The starting design was an antibody Fv directed at a nucleotidyltransferase family protein from Pseudomonadota. All structures and binding changes described here are a model's predictions, not experimental observations.

Target sequence: MQDRFFADILTNRHNRAILERWPSLALPDGWLVAGCLFQTVWNLHSGHAPEAGIKDYDLFYFDTTDTSAAAERQVQARVSDALGDLGITVEVSNQARVHLWYESYFGEPYAALRNSREGIDRFLVPATCVGVRPGELYAPNGLEQLYEGVLTMNPRTPHRELFLKKAESYRSRWPWLRVVF

Starting design, with each chain numbered sequentially: VH: QVQLQQSGPGLVKPSQTLSLTCGISGDSVSTPRDSWNWLRQSPSRGLEWLGRTYKRPKWKNDYAVSMKSRITINPDTSRNQFSLQLNSVTPEDTAVYYCARAQKIEMDDDERLIDVWGRGTLVTVSS VL: QSVLTQPPSASGTPGQRVTISCSGSSSLLGKSDVNWYQQVPGKPPKLLIYYDSIRPSGVSDRFSGSKSGTSASLAISGLQSEDEADYYCEAEDKSLNAVVFGGGTKLTVL

Heavy-chain CDR-H3 made the broadest contact: Ile105 lay against target Tyr105 and Phe106, Met107 against Asp58, Phe60 and Phe123, and the loop's acidic residues paired with target Lys55 and Lys166. Heavy-chain Arg56 and Lys104 formed salt bridges with target Asp56 and Glu91, while CDR-H1 reached the helix bearing target Arg73 and Gln76. The light chain met target Ser104, Tyr105 and the helix carrying Glu161, Leu162 and Lys165. Each new design was compared with the best so far, termed the working design.

Light-chain S53L, in CDR-L2, left predicted binding about the same. Ser53 had only grazed target Glu161, whereas leucine packed against it. A nonpolar side chain probably gains little beside a carboxylate, and the mutation was not kept.

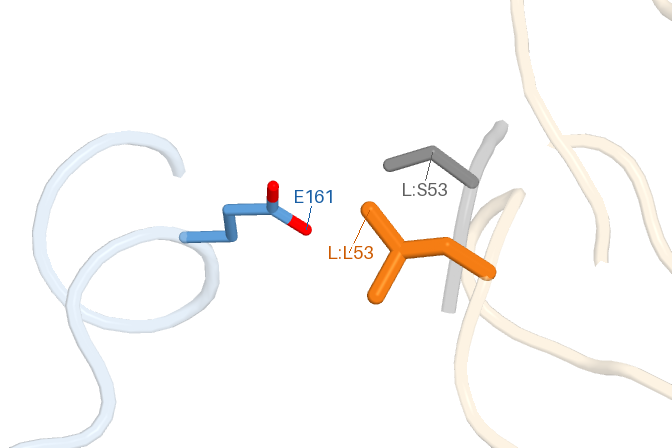
Light-chain S53L beside target Glu161, with the old side chain gray, the new one orange and target residues blue. Each close-up shows one of several predicted models, with close polar atoms joined by dashes; only those that persist from model to model count as bonds in the text.

With heavy-chain Q103V, in CDR-H3, the modelled interaction became stronger. Gln103 had hydrogen-bonded to target Tyr105, and valine packed against that residue instead, suggesting that a compact nonpolar group suited the aromatic ring better. Elsewhere, the heavy-chain Met107 backbone gained a hydrogen bond to target Lys166 and light-chain Ser53 gained one to Glu161, although heavy-chain Asp109 lost its salt bridge to Lys166. This became the working design.

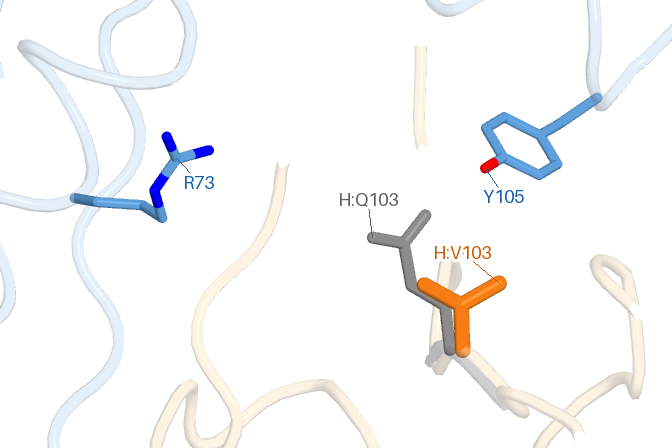
Heavy-chain Q103V with target Arg73 and Tyr105.

Heavy-chain P32H and R33E, combined in CDR-H1, gave a design far inferior by the score. Pro32 had rested on target Gln76, and Arg33 had lain at the edge of Glu91 and Val92. The new complex could not be placed reliably. Losing the rigid proline or bringing a negative charge near Glu91 could each have been responsible, and both mutations were discarded.

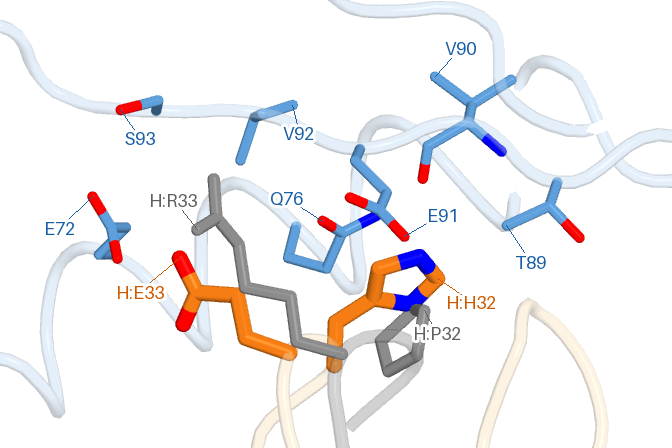
Heavy-chain P32H and R33E near target Gln76, Glu91 and Val92.

Heavy-chain M107P, in CDR-H3, made no appreciable difference to predicted binding. Proline gave up methionine's packing on target Asp58, Phe60 and Phe123 and only brushed Asp58 and Lys166. Meanwhile, heavy-chain Glu106 reached target Phe106 and Asp109 regained its salt bridge to Lys166, which may have offset the loss. Methionine was retained.

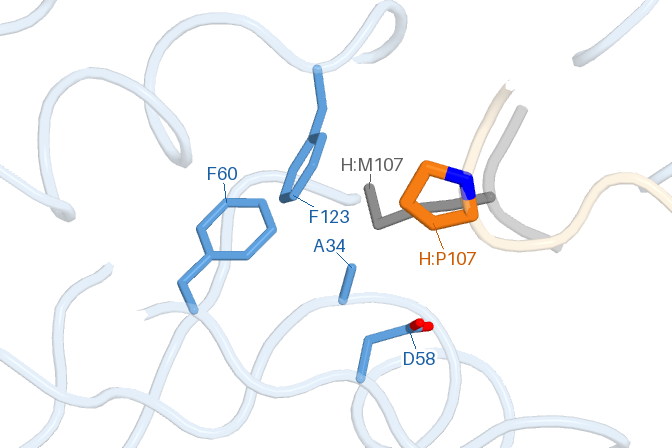
Heavy-chain M107P with target Asp58, Phe60 and Phe123.

The design carrying heavy-chain P32K was predicted to bind far more weakly. Where proline had packed on target Gln76, lysine yielded no dependable model of the complex. Changing position 32 was therefore damaging even with Arg33 intact, perhaps because proline both shaped CDR-H1 and fitted a space unsuited to histidine or lysine. Proline stayed.

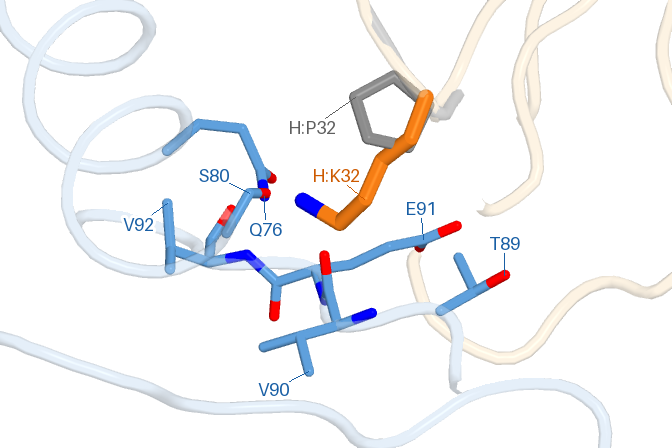
Heavy-chain P32K, laid onto the earlier design's pose, near target Gln76, Thr89 and Glu91.

Heavy-chain P57N, in CDR-H2, weakened the modelled interaction. Proline had packed against Gly87 and Ile88 in a target loop. Asparagine stayed against Gly87 and hydrogen-bonded to its backbone, but lost Ile88. The new bond apparently did not repay the loss of proline's rigidity and nonpolar contact, and the mutation was dropped.

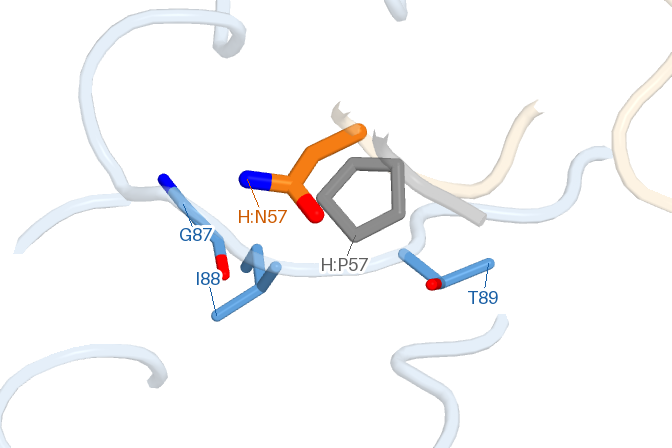
Heavy-chain P57N with target Gly87, Ile88 and Thr89.

At the neighbouring position, heavy-chain R56P made predicted binding much weaker. Arginine had packed on Thr89 in a target strand, which proline scarcely reached, and the heavy-chain Met107 backbone lost its bond to target Lys166. Proline also removed a positive charge near target Asp56 and Glu91, arginine's partners in the starting model, and may have distorted the loop. Arg56 was kept.

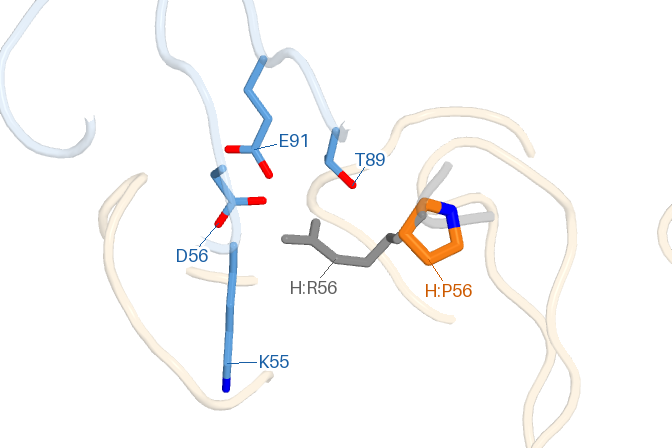
Heavy-chain R56P with target Asp56, Thr89 and Glu91.

Heavy-chain D27N, in CDR-H1, was inferior by the score. Both side chains made only marginal contact with target Arg73, so direct contacts did not explain the result. Because asparagine is similar in size but neutral, a lost longer-range attraction to the arginine was a plausible cause. The working design was unchanged.

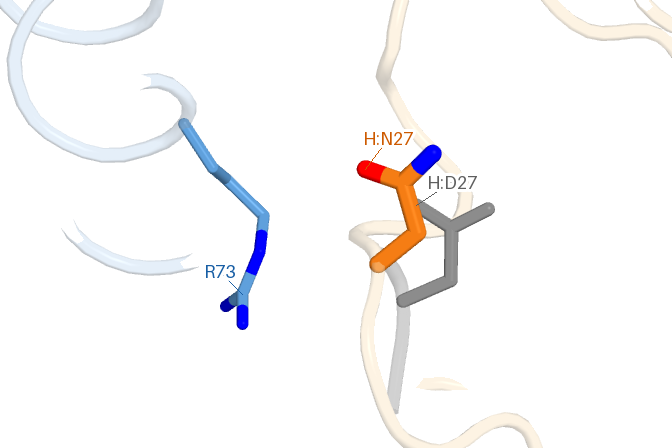
Heavy-chain D27N beside target Arg73.

For heavy-chain E106N, in CDR-H3, predicted binding was weaker. Glutamate had packed against target Lys166 and formed a salt bridge with it, whereas the shorter, neutral asparagine merely brushed target Phe106. Adjacent heavy-chain Met107 also lost its contacts with Phe123 and Lys166. The charge pair appeared to help anchor this part of the loop, and glutamate was retained.

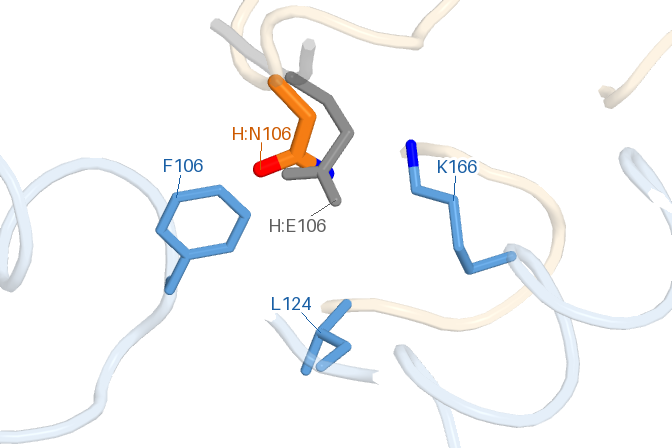
Heavy-chain E106N with target Phe106, Leu124 and Lys166.

The heavy-chain T31Y design, altered in CDR-H1, was predicted to bind more tightly. Threonine had hardly reached target Arg73. Tyrosine hydrogen-bonded to it and packed against both Arg73 and Gln76, while heavy-chain Arg33 gained a salt bridge to target Glu91. A large ring with a polar tip probably suited these long, polar helix side chains. Tyr31 joined Val103 in the working design.

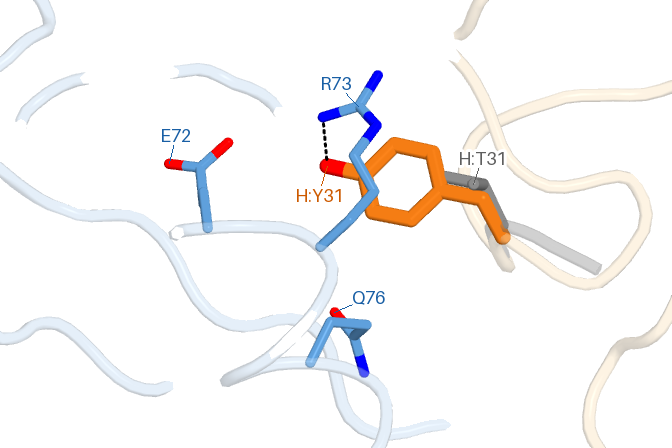
Heavy-chain T31Y with target Glu72, Arg73 and Gln76.

Light-chain P56L, in CDR-L2, was about level by the score. Proline had lain at the fringe of target Ser104 and Tyr105, and leucine packed on Tyr105. However, light-chain Lys67 came close to the similarly charged target Lys165, and heavy-chain Asp27 lost a salt bridge it had formed with Arg73. Gains and losses may have cancelled, and the mutation was not adopted.

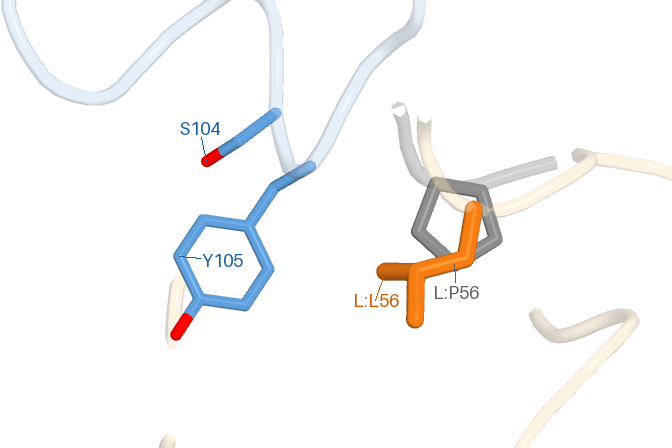
Light-chain P56L with target Ser104 and Tyr105.

Heavy-chain D34S in CDR-H1 and D109N in CDR-H3 together strengthened the modelled interaction. Asp34 had been marginally in touch with target Arg73, and serine made no stable contact; position 109 only skimmed target Lys166 before and after. Nearby, heavy-chain Asp108 gained a hydrogen bond to target Tyr170 and a backbone bond to Lys166. Removing little-used charges may have let the loops settle better, but the benefit could not be assigned to either mutation. Both were carried forward.

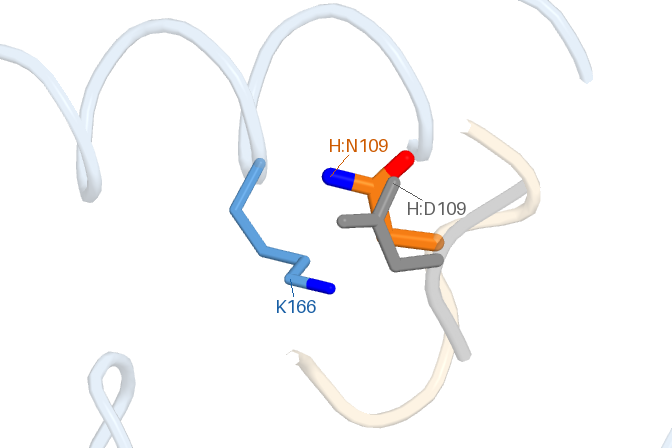
Heavy-chain D109N beside target Lys166.

With heavy-chain Y31N and E106M, predicted binding became weaker. Asparagine kept none of tyrosine's hold on target Arg73 and Gln76. Methionine packed on target Phe106 and Leu124 but gave up the salt bridge to Lys166. The result agreed with the earlier changes at both positions, although their shares could not be separated. Neither mutation was kept.

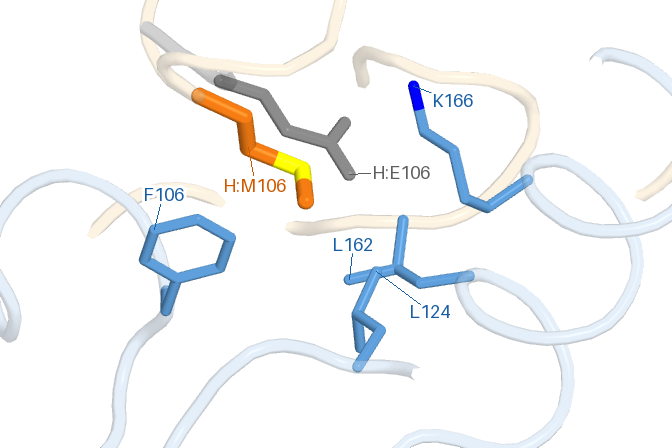
Heavy-chain E106M with target Phe106, Leu124, Leu162 and Lys166.

The combination of heavy-chain D27V and I105R was predicted to bind much more weakly. Asp27 had paired with target Arg73, and Ile105 had packed on target Tyr105 and Phe106. No trustworthy pose emerged, so the cause remained uncertain: one mutation removed a salt bridge, and the other put a charge into an aromatic contact. The pair was discarded.

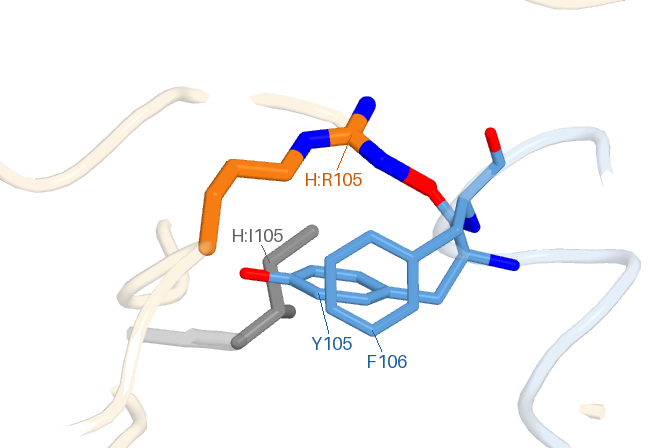
Heavy-chain I105R with target Tyr105 and Phe106.

Heavy-chain R33Y and D115Y, in CDR-H1 and CDR-H3, were together far inferior by the score. Arg33 had formed a salt bridge with target Glu91, and Asp115 had hydrogen-bonded to and packed on target Tyr105. The binder's position again could not be resolved with confidence. Either bulky ring might have disrupted a polar contact, and the original residues were retained.

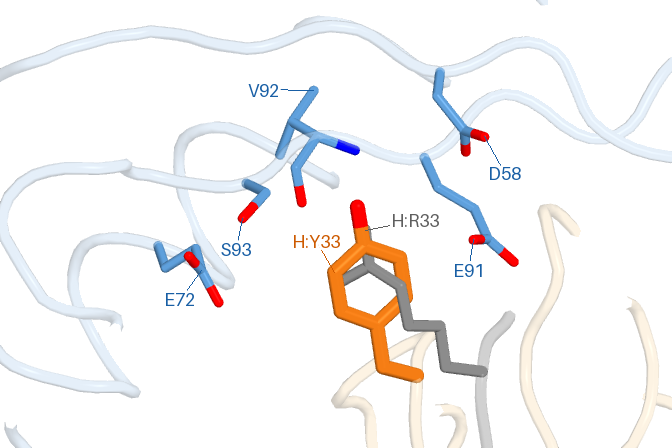
Heavy-chain R33Y near target Asp58, Glu91 and Val92.

Heavy-chain M107P, now paired with light-chain V99L in CDR-L3, left the modelled interaction essentially unchanged. Proline again lost the packing on target Asp58, Phe60 and Phe123, but this time kept the backbone hydrogen bond to Lys166. Neither valine nor leucine at light-chain position 99 engaged the target consistently. Methionine's packing thus appeared dispensable, and the working design stood.

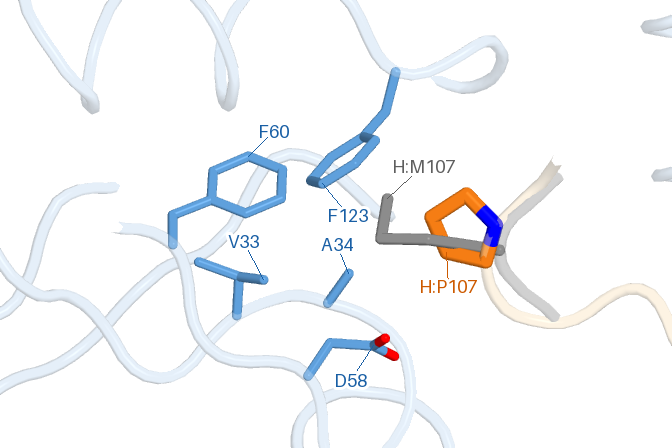
Heavy-chain M107P with target Ala34, Asp58, Phe60 and Phe123.

Heavy-chain P57R with D108Y made predicted binding far weaker. Arginine still packed on target Gly87 and Ile88. Tyrosine kept the backbone bond to target Lys166 and packed on Phe123, Leu124 and Lys166, but lost aspartate's hydrogen bonds to Gln39 and Tyr170. Salt bridges from heavy-chain Arg56 to target Glu91 and from Glu106 to Lys166 also disappeared. The added packing apparently could not replace these polar contacts, though neither mutation was tested alone. Both were dropped.

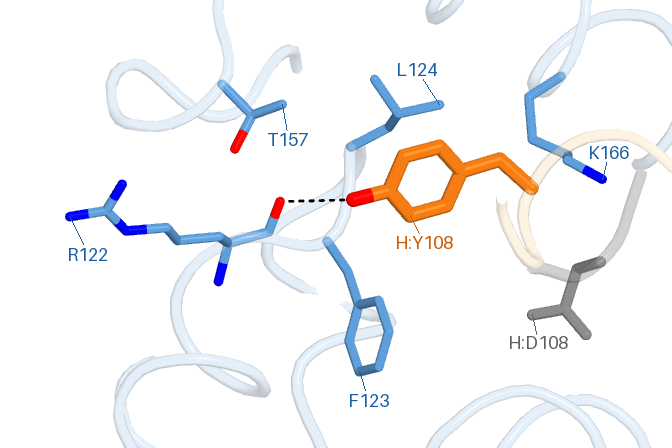
Heavy-chain D108Y, with the old binder laid onto the new pose, near target Phe123, Leu124 and Lys166.

The best design overall carried heavy-chain T31Y, D34S, Q103V and D109N, with the light chain unchanged. It was predicted to bind far more tightly than the starting design, and its interface was modelled with confidence.

Final design: VH: QVQLQQSGPGLVKPSQTLSLTCGISGDSVSYPRSSWNWLRQSPSRGLEWLGRTYKRPKWKNDYAVSMKSRITINPDTSRNQFSLQLNSVTPEDTAVYYCARAVKIEMDNDERLIDVWGRGTLVTVSS VL: QSVLTQPPSASGTPGQRVTISCSGSSSLLGKSDVNWYQQVPGKPPKLLIYYDSIRPSGVSDRFSGSKSGTSASLAISGLQSEDEADYYCEAEDKSLNAVVFGGGTKLTVL

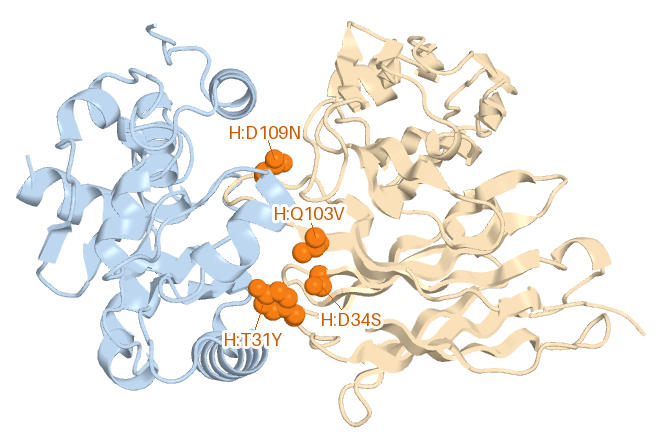
The final complex, with the target pale blue, the binder pale orange and side chains that differ from the start as orange spheres.

For this target, the predictions favored pairing its exposed charges while covering its aromatic patch. In the heavy chain, that meant a large polar aromatic at 31 against target Arg73 and Gln76, a compact nonpolar residue at 103 near Tyr105, and acids at 27 and 106 facing Arg73 and Lys166. Heavy-chain Pro32, Arg56 and Pro57 were best preserved. Evidence from paired mutations, and therefore less certain, also supported heavy-chain Arg33 opposite target Glu91, Ile105 on Tyr105 and Phe106, Asp108 toward Gln39 and Tyr170, Asp115 beside Tyr105, and neutral polar residues at 34 and 109. Heavy-chain Lys104 and Asp110, and light-chain Asp33 and Asp52, supplied salt bridges to target Asp56, Glu91, Lys55 and Lys165 but were never varied.

The predictions disfavored replacing the heavy-chain prolines at 32 and 57, putting proline at 56, and trading established polar contacts for bulk. Extra nonpolar packing at light-chain 53 or 56 brought no predicted gain, and heavy-chain 107 accepted proline about as well as methionine.